# Reading side-chain changes in a minibinder for an anti-sigma factor antagonist

The target is an anti-sigma factor antagonist from Thermomonosporaceae.

Target sequence: MPLTLEHRCDHDLAVVVLAGEIDVATSAGLREDLARLVASGARHLILDLGAVAFIDSSGLSVLLSFHHHLRGRHGSIVLAAVNQRIREVLRVTQLTRVFPIYGTADVAVQAHHATRTGPDTAPAPPRDRDRDRDVN

Starting binder sequence: MSPEEVAEEILKEGVKRLREFLKKRVPDPKRVERIAKKMERKAEKLIGEIAKKYPDNEEYMAVLINELLLKYAEAELRK

Structure prediction before any mutation:
């Protein structure tokens, strides 16, 4: 299933809306698209996964490489609108500890702007990240 | 604990989680165990290098080890 990507930028924040599947067939294109955004000045990525049905280890590897890269440049990558199937993959790999997850991209954008416009007003990330959260 | 010991504990916990993941996808419990043991053996060869490269970053060490386990499990499921 093909992957489509649309984005908008506001200064160094890019909101990236993805649709389809993120797997071995699509992950190279995703990497190239995200690399272009970063080369153009994005340091903060919000990935809206609301229309993404599936992610595998190749897709996770792309997200992890950008997490590592952006962290070294005082940037970030966060996820939004993650479905239950993708959340389970993130939970089993312990990546809910790494990627803040928001209910919607709009909430993630507001959280980002809160950290830039108010000292010490960083929003709390979603709650289910501590260790292995409770029984499923 | 040394970084290598931390990496070994991360691997053990990661394999426990991936057994639960595999059980949802593989009906035969003997095959789940074969895959899990094989993933653990393959990952054990690389966790020492991960621990050496990131000795002061346990969170990133865990990220890399757990991603490696998922990658190996996906390769086994394709067979």
């Amino acid at each position: 299933m093909p992957l489509t990507l649309e984005h908008r930028c506001d200064h160094d924040l890019a909101v990236v809306v993805l649709a389809g599947e993120i797997d071995v067939a699509t992950s190279a294109g995703l990497r190239e698209d995200l690399a272009r955004l970063v080369a153009s000045g994005a340091r903060h990525l919000i990935l809206d996964l609301g229309a993404v049905a599936f992610i595998d280890s190749s897709g996770l590897s792309v997200l992890l490489s950008f997490h590592h890269h952006l962290r070294g440049r005082h940037g970030s990558i966060v996820l939004a609108a993650v479905n239950q199937r993708i959340r389970e993959v993130l939970r089993v790999t312990q990546l809910t500890r790494v990627f803040p997850i928001y209910g919607t991209a709009d909430v993630a954008v507001q959280a980002h702007h809160a950290t830039r416009t108010g000292p010490d007003t960083a929003p709390a990330p979603p709650r289910d990240r501590d260790r292995d959260r409770d029984v499923n | 604990m040394s970084p290598e010991e931390v990496a070994e504990e991360i691997l053990k916990e990661g394999v426990k989680r991936l057994r639960e993941f595999l059980k949802k996808r593989v009906p035969d419990p003997k095959r789940v165990e074969r895959i899990a043991k094989k993933m653990e053996r393959k990952a054990e060869k690389l966790i020492g290098e991960i621990a050496k490269k990131y000795p002061d970053n346990e969170e990133y060490m865990a990220v890399l080890i757990n991603e490696l386990l998922l990658k190996y499990a996906e390769a086994e499921l394709r067979k």

Every structure and every effect on binding described here is computed, and none has been measured at the bench.

## 1. Candidate E74S

The change E74S is computed to be unfavorable relative to the starting binder, which is the first template, meaning the best design so far. In the binder's helix 3, a negatively charged glutamate gives way to a small, neutral serine. Neither version has a reliably predicted position on the target, so contacts cannot explain the result. Serine supports a helix less well than glutamate, which may contribute.

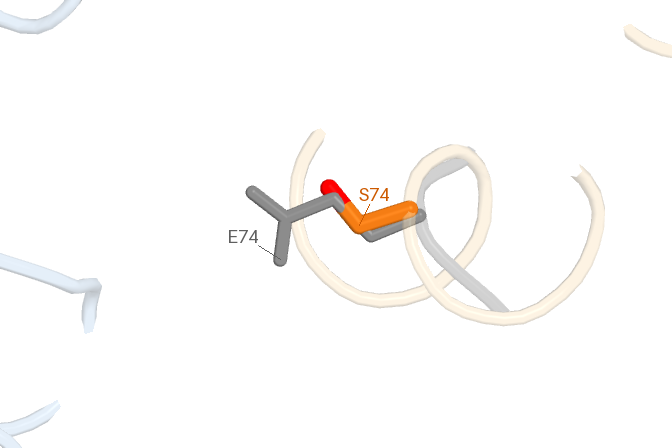
E74S with the old binder laid onto the new pose, the old side chain in gray and the new in orange; target residues, blue in these close-ups, are too distant to be drawn here. Here and below, any dashes link polar atoms that lie close in one sampled model; some don't hold up in repeat predictions, and the text doesn't count them.

## 2. Candidate Y60H+E74Y

Together, Y60H+E74Y are computed to be unfavorable. Both lie in helix 3, where binder Tyr60 becomes a smaller histidine and Glu74 a bulky aromatic residue. The docking is uncertain before and after, and the cost cannot be assigned to either change alone. The template stays as it is.

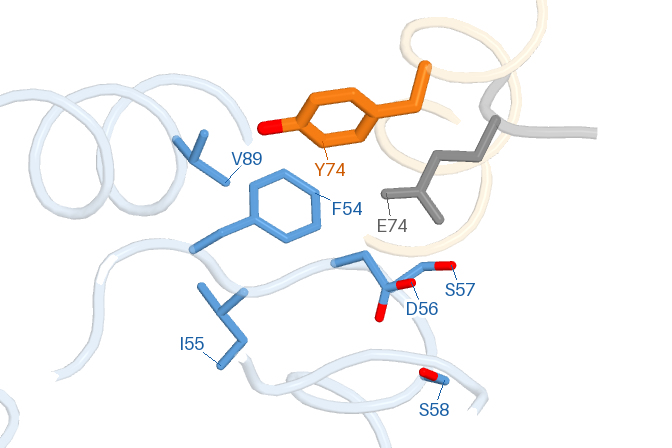
E74Y, with target residues including Phe54, Asp56, Ser57 and Val89.

## 3. Candidate K71L

K71L is computed to be unfavorable and is dropped. Replacing binder Lys71 with leucine removes a positive charge from helix 3 and adds hydrophobic surface. Such a swap generally pays only if the leucine is buried, and without a dependable pose for either design there is no telling whether it is.

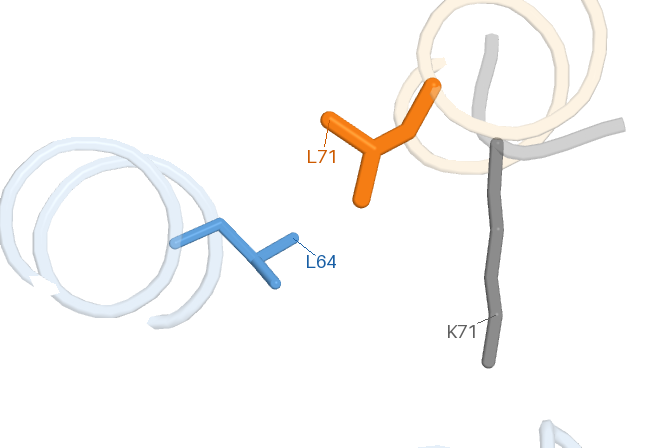
K71L beside target Leu64, with the old binder superimposed on the new pose.

## 4. Candidate K71S

With K71S, the outcome is again computed to be unfavorable. The binder's placement remains unresolved. Since both a hydrophobic and a small polar replacement fare worse, the lysine's charge or long, soluble side chain may be useful in this template. Binder Lys71 is kept.

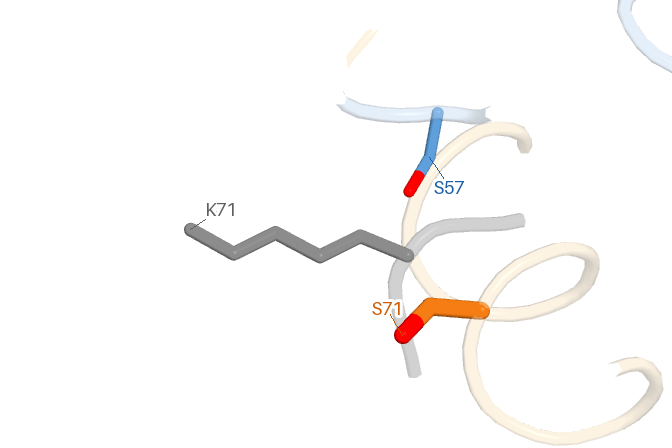
K71S and target Ser57.

## 5. Candidate Y54Q

The loop change Y54Q is computed to be unfavorable. It trades the aromatic ring of binder Tyr54 for a flexible polar amide. Neither complex is modelled firmly enough to say whether the ring matters to the interface or to the binder's own fold, and the tyrosine stays.

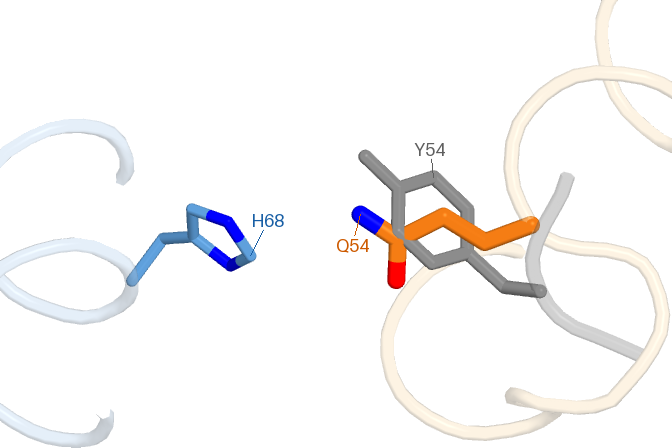
Y54Q shown with target His68.

## 6. Candidate E67Y+E74H

The pair E67Y+E74H is computed to be unfavorable. Two acidic residues on the binder's helix 3 become rings, with no trustworthy contacts to interpret. Every candidate that replaces binder Glu74 has so far done worse, although only E74S tests that position alone. Neither change is retained.

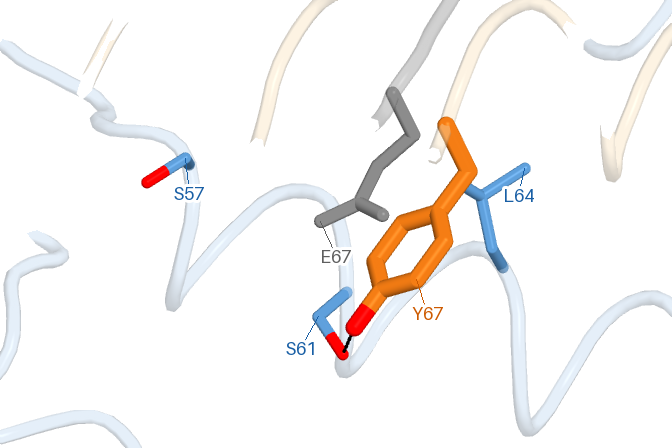
E67Y with target Ser57, Ser61 and Leu64.

## 7. Candidate R17L

In helix 1, R17L is computed to be unfavorable, leaving the starting binder as the template. Leucine has neither the charge nor the hydrogen-bonding side chain of binder Arg17. The binding geometry is still in doubt, however, so the loss cannot be traced to a particular partner.

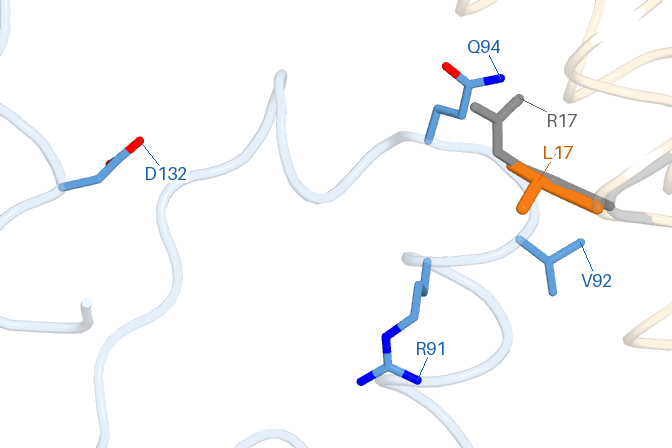
R17L with target Arg91, Val92, Gln94 and Asp132.

## 8. Candidate L18F+V63L

The combination L18F+V63L is computed to be strongly favorable, and it becomes the template. Where the starting binder has no settled placement, this one has an interface that can be read. Binder Phe18, on helix 1, rests against target Val92. Binder Leu63, on helix 3, nestles among target Leu64, Leu95 and Val98.

Both changes enlarge a side chain that is already hydrophobic, and both new residues meet nonpolar parts of the target's helices. A reasonable inference is that the added bulk lets the binder's two helices fit that surface more closely. Leucine is also a better helix former than valine. Because the changes arrive together, the credit belongs to the pair.

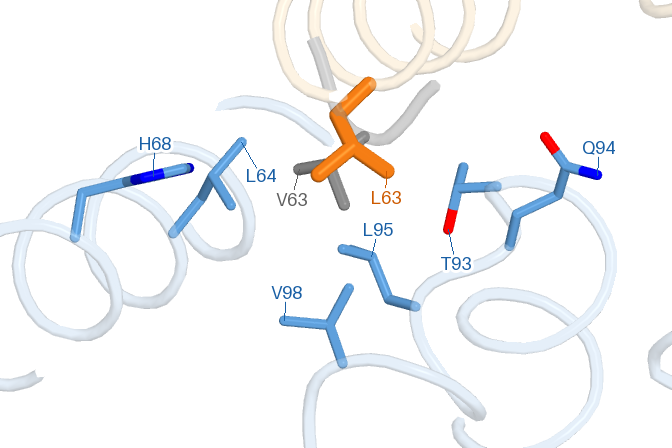
V63L among target Leu64, His68, Thr93, Gln94, Leu95 and Val98.

## 9. Candidate E67I

E67I is computed to be favorable and is carried forward. In the previous template, binder Glu67 on helix 3 touches target Ser61 and forms a hydrogen bond with it. Isoleucine gives up that bond but lies against a wider patch of the target: Ser57, Leu60, Ser61, Leu64 and Leu95. Taking a carboxylate out of water is costly, so an uncharged residue probably suits these leucine-rich surroundings better.

The interface also shifts elsewhere. Binder Ile10 gains a backbone hydrogen bond to target Gln94 and contact with target Arg97, while binder Glu13 meets target Gln94. Hydrogen bonds from binder Arg17 to the target's Val92 backbone and from binder Asn66 to target Gln94 disappear, as does a close approach of like charges between binder Lys24 and target Arg91. The gain may therefore not be entirely local.

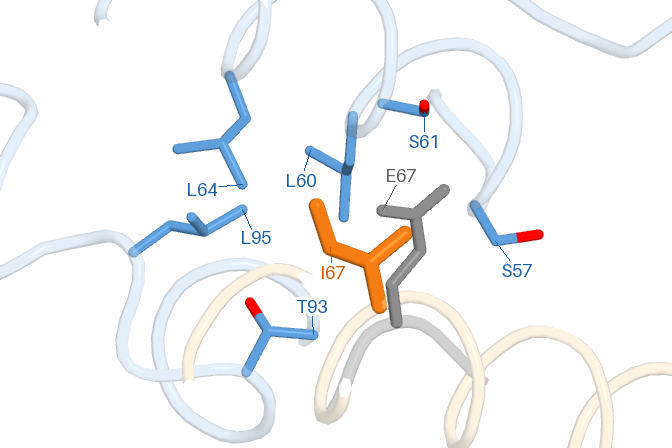
E67I with target Ser57, Leu60, Ser61, Leu64, Thr93 and Leu95.

## 10. Candidate I67T

For I67T, the effect is computed to be neutral, so the template keeps Ile67. Threonine still reaches target Ser57, Leu60 and Ser61 but loses Leu64 and Leu95. That this costs nothing apparent suggests that the benefit of E67I owes more to replacing glutamate with a compact, uncharged residue than to the full reach of isoleucine.

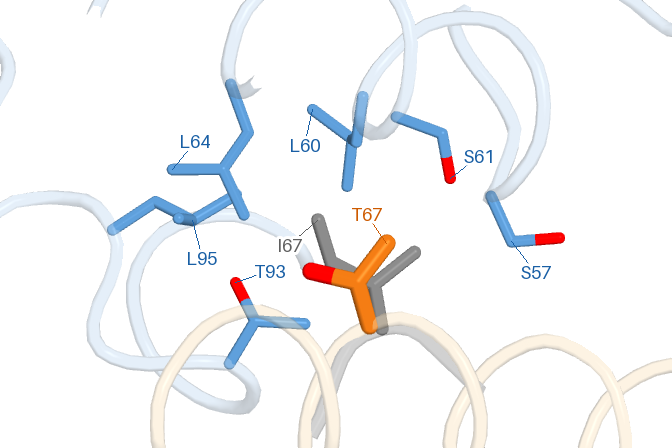
I67T with target residues including Ser57, Leu60, Ser61, Leu64 and Leu95.

## 11. Candidate E59L

E59L is computed to make little difference and is not adopted. Binder Glu59, in helix 3, forms a salt bridge with target Arg97, whereas leucine only grazes target Val98. The bridge seems dispensable, perhaps because the attraction in a surface ion pair is largely offset by the cost of drawing both charges away from water.

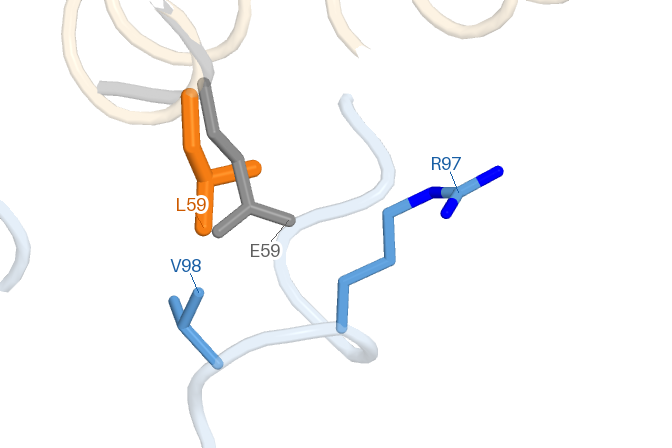
E59L beside target Arg97 and Val98.

## 12. Candidate A62R

The helix 3 change A62R is computed to be favorable, giving a new template. Binder Ala62 has no consistent contact with the target, and the arginine that replaces it sits near target Arg97. Two positive charges should repel, so this contact does not explain the improvement.

Other parts of the interface offer a possible reason. Binder Arg17 regains its hydrogen bond to the backbone of target Val92, binder Phe21 settles against target Val89, and binder Glu59 forms a salt bridge with target Arg71. Meanwhile, the contacts that binder Ile10 and Glu13 acquired with E67I are lost. The benefit may come from this overall reseating.

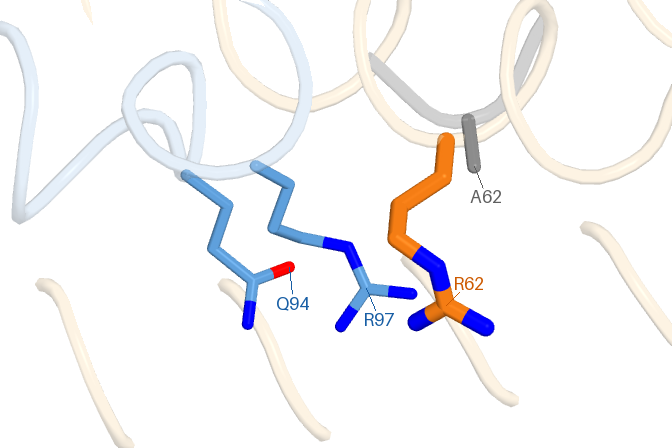
A62R with target Gln94 and Arg97.

## 13. Candidate F18Y

F18Y is computed to be about even with the template, which retains Phe18. Either ring lies against target Val92, so the added hydroxyl appears to be tolerated without helping. Elsewhere, binder Asn66 loses its hydrogen bonds to the target's Thr93 backbone and to Gln94, with no evident net penalty.

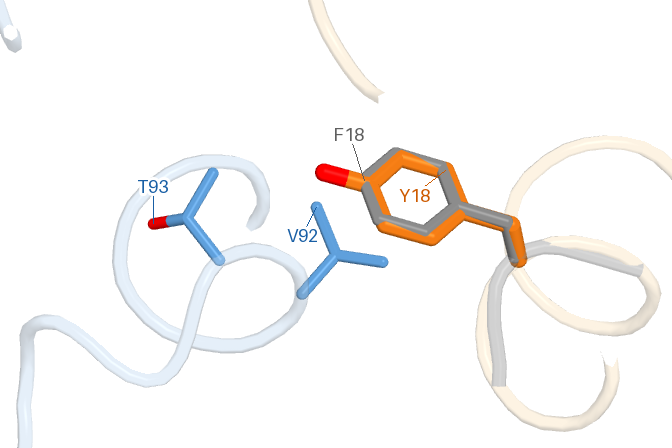
F18Y next to target Val92 and Thr93.

## 14. Candidate I67V

Shortening the side chain with I67V is computed to be neutral. Binder Ile67 spans target Ser57, Leu60, Ser61, Leu64 and Leu95, while valine keeps only Ser57. As with threonine, a smaller footprint does about as well, supporting the idea that this position mainly needs a modest, uncharged side chain. Isoleucine remains in the template.

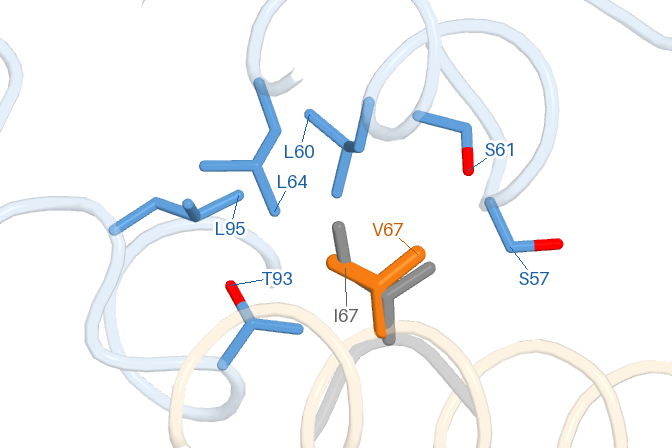
I67V with target Ser57, Leu60, Ser61, Leu64, Thr93 and Leu95.

## 15. Candidate E59L

Made on the template that now carries Arg62, E59L is again computed to have no clear effect. This time binder Glu59 pairs with target Arg71 and touches target Val98. Leucine forfeits the salt bridge and leans on target Arg97 and Val98. The position seems to accept either polar or nonpolar contact, and the glutamate is left in place.

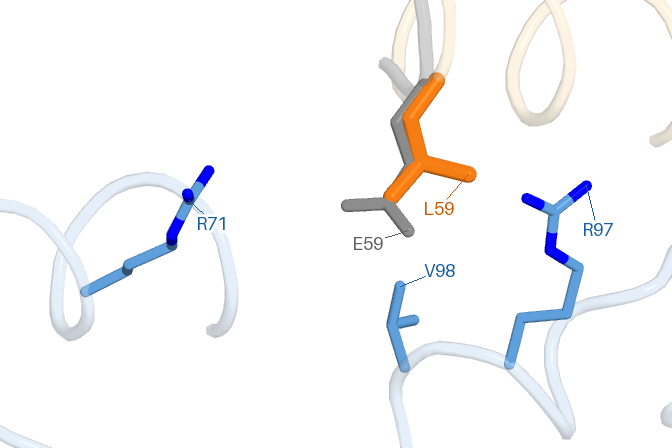
E59L with target Arg71, Arg97 and Val98.

## 16. Candidate R25K+R62S

Taken together, R25K+R62S are computed to be neutral, and neither is kept. On helix 1, binder Lys25 preserves the salt bridge that Arg25 makes with target Glu88. On helix 3, binder Ser62 removes the like-charge pairing with target Arg97 and just brushes target Gln94. Binder Phe21 also gains contact with target Glu88.

Arginine therefore does not look essential at binder position 62, despite its advantage over alanine. Opposing effects of the two changes could be cancelling, though, since neither is tested alone.

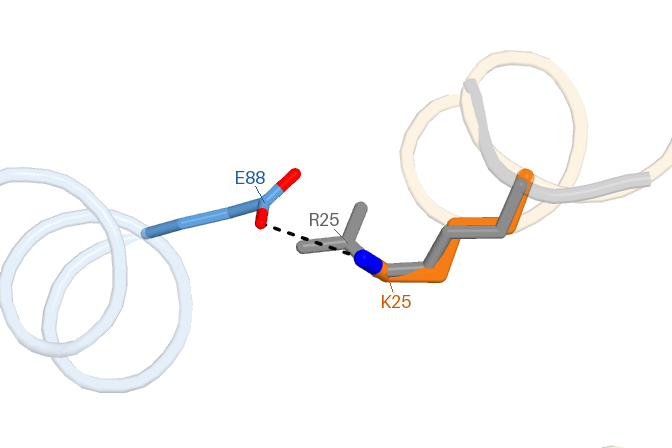
R25K and target Glu88.

## The best design and what the target wants

The best design is candidate 12, which carries L18F+A62R+V63L+E67I. It is computed to be far more favorable than the starting binder, and its interface is predicted with confidence.

Final binder sequence: MSPEEVAEEILKEGVKRFREFLKKRVPDPKRVERIAKKMERKAEKLIGEIAKKYPDNEEYMRLLINILLLKYAEAELRK

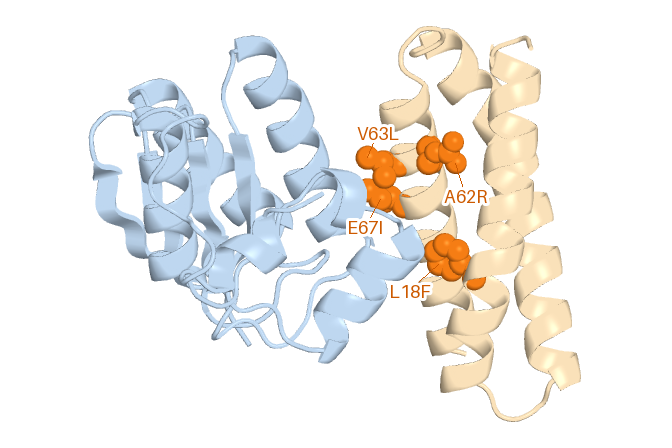
The whole final complex, with the target in pale blue, the binder in pale orange and the side chains that differ from the start as orange spheres.

The predictions chiefly favor hydrophobic coverage of the target surface around Leu64, Val92, Leu95 and Val98. The largest gain comes from pairing phenylalanine at binder position 18 with leucine at 63, and tyrosine serves about equally at 18. At binder position 67, they favor a compact, uncharged residue, with isoleucine, valine and threonine all comparable. Binder Phe21, Tyr60, Leu64 and Leu70 extend the modelled packing, though none is varied on its own.

Polar contacts surround this core. Binder Arg17 and Asn66 hydrogen-bond to the target stretch from Val92 to Gln94, and either arginine or lysine at binder position 25 pairs with target Glu88. Binder Glu74 hydrogen-bonds to target Ser57 despite lying near the target's negatively charged Asp56. Binder position 59 accepts glutamate or leucine, while at 62 arginine is preferred to alanine, probably for indirect reasons.

The predictions argue against glutamate at binder position 67 and against the smaller Leu18 and Val63 combination. They also favor leaving binder Arg17, Tyr54, Lys71 and Glu74 alone, with the caution that those comparisons come from a template whose position on the target is uncertain.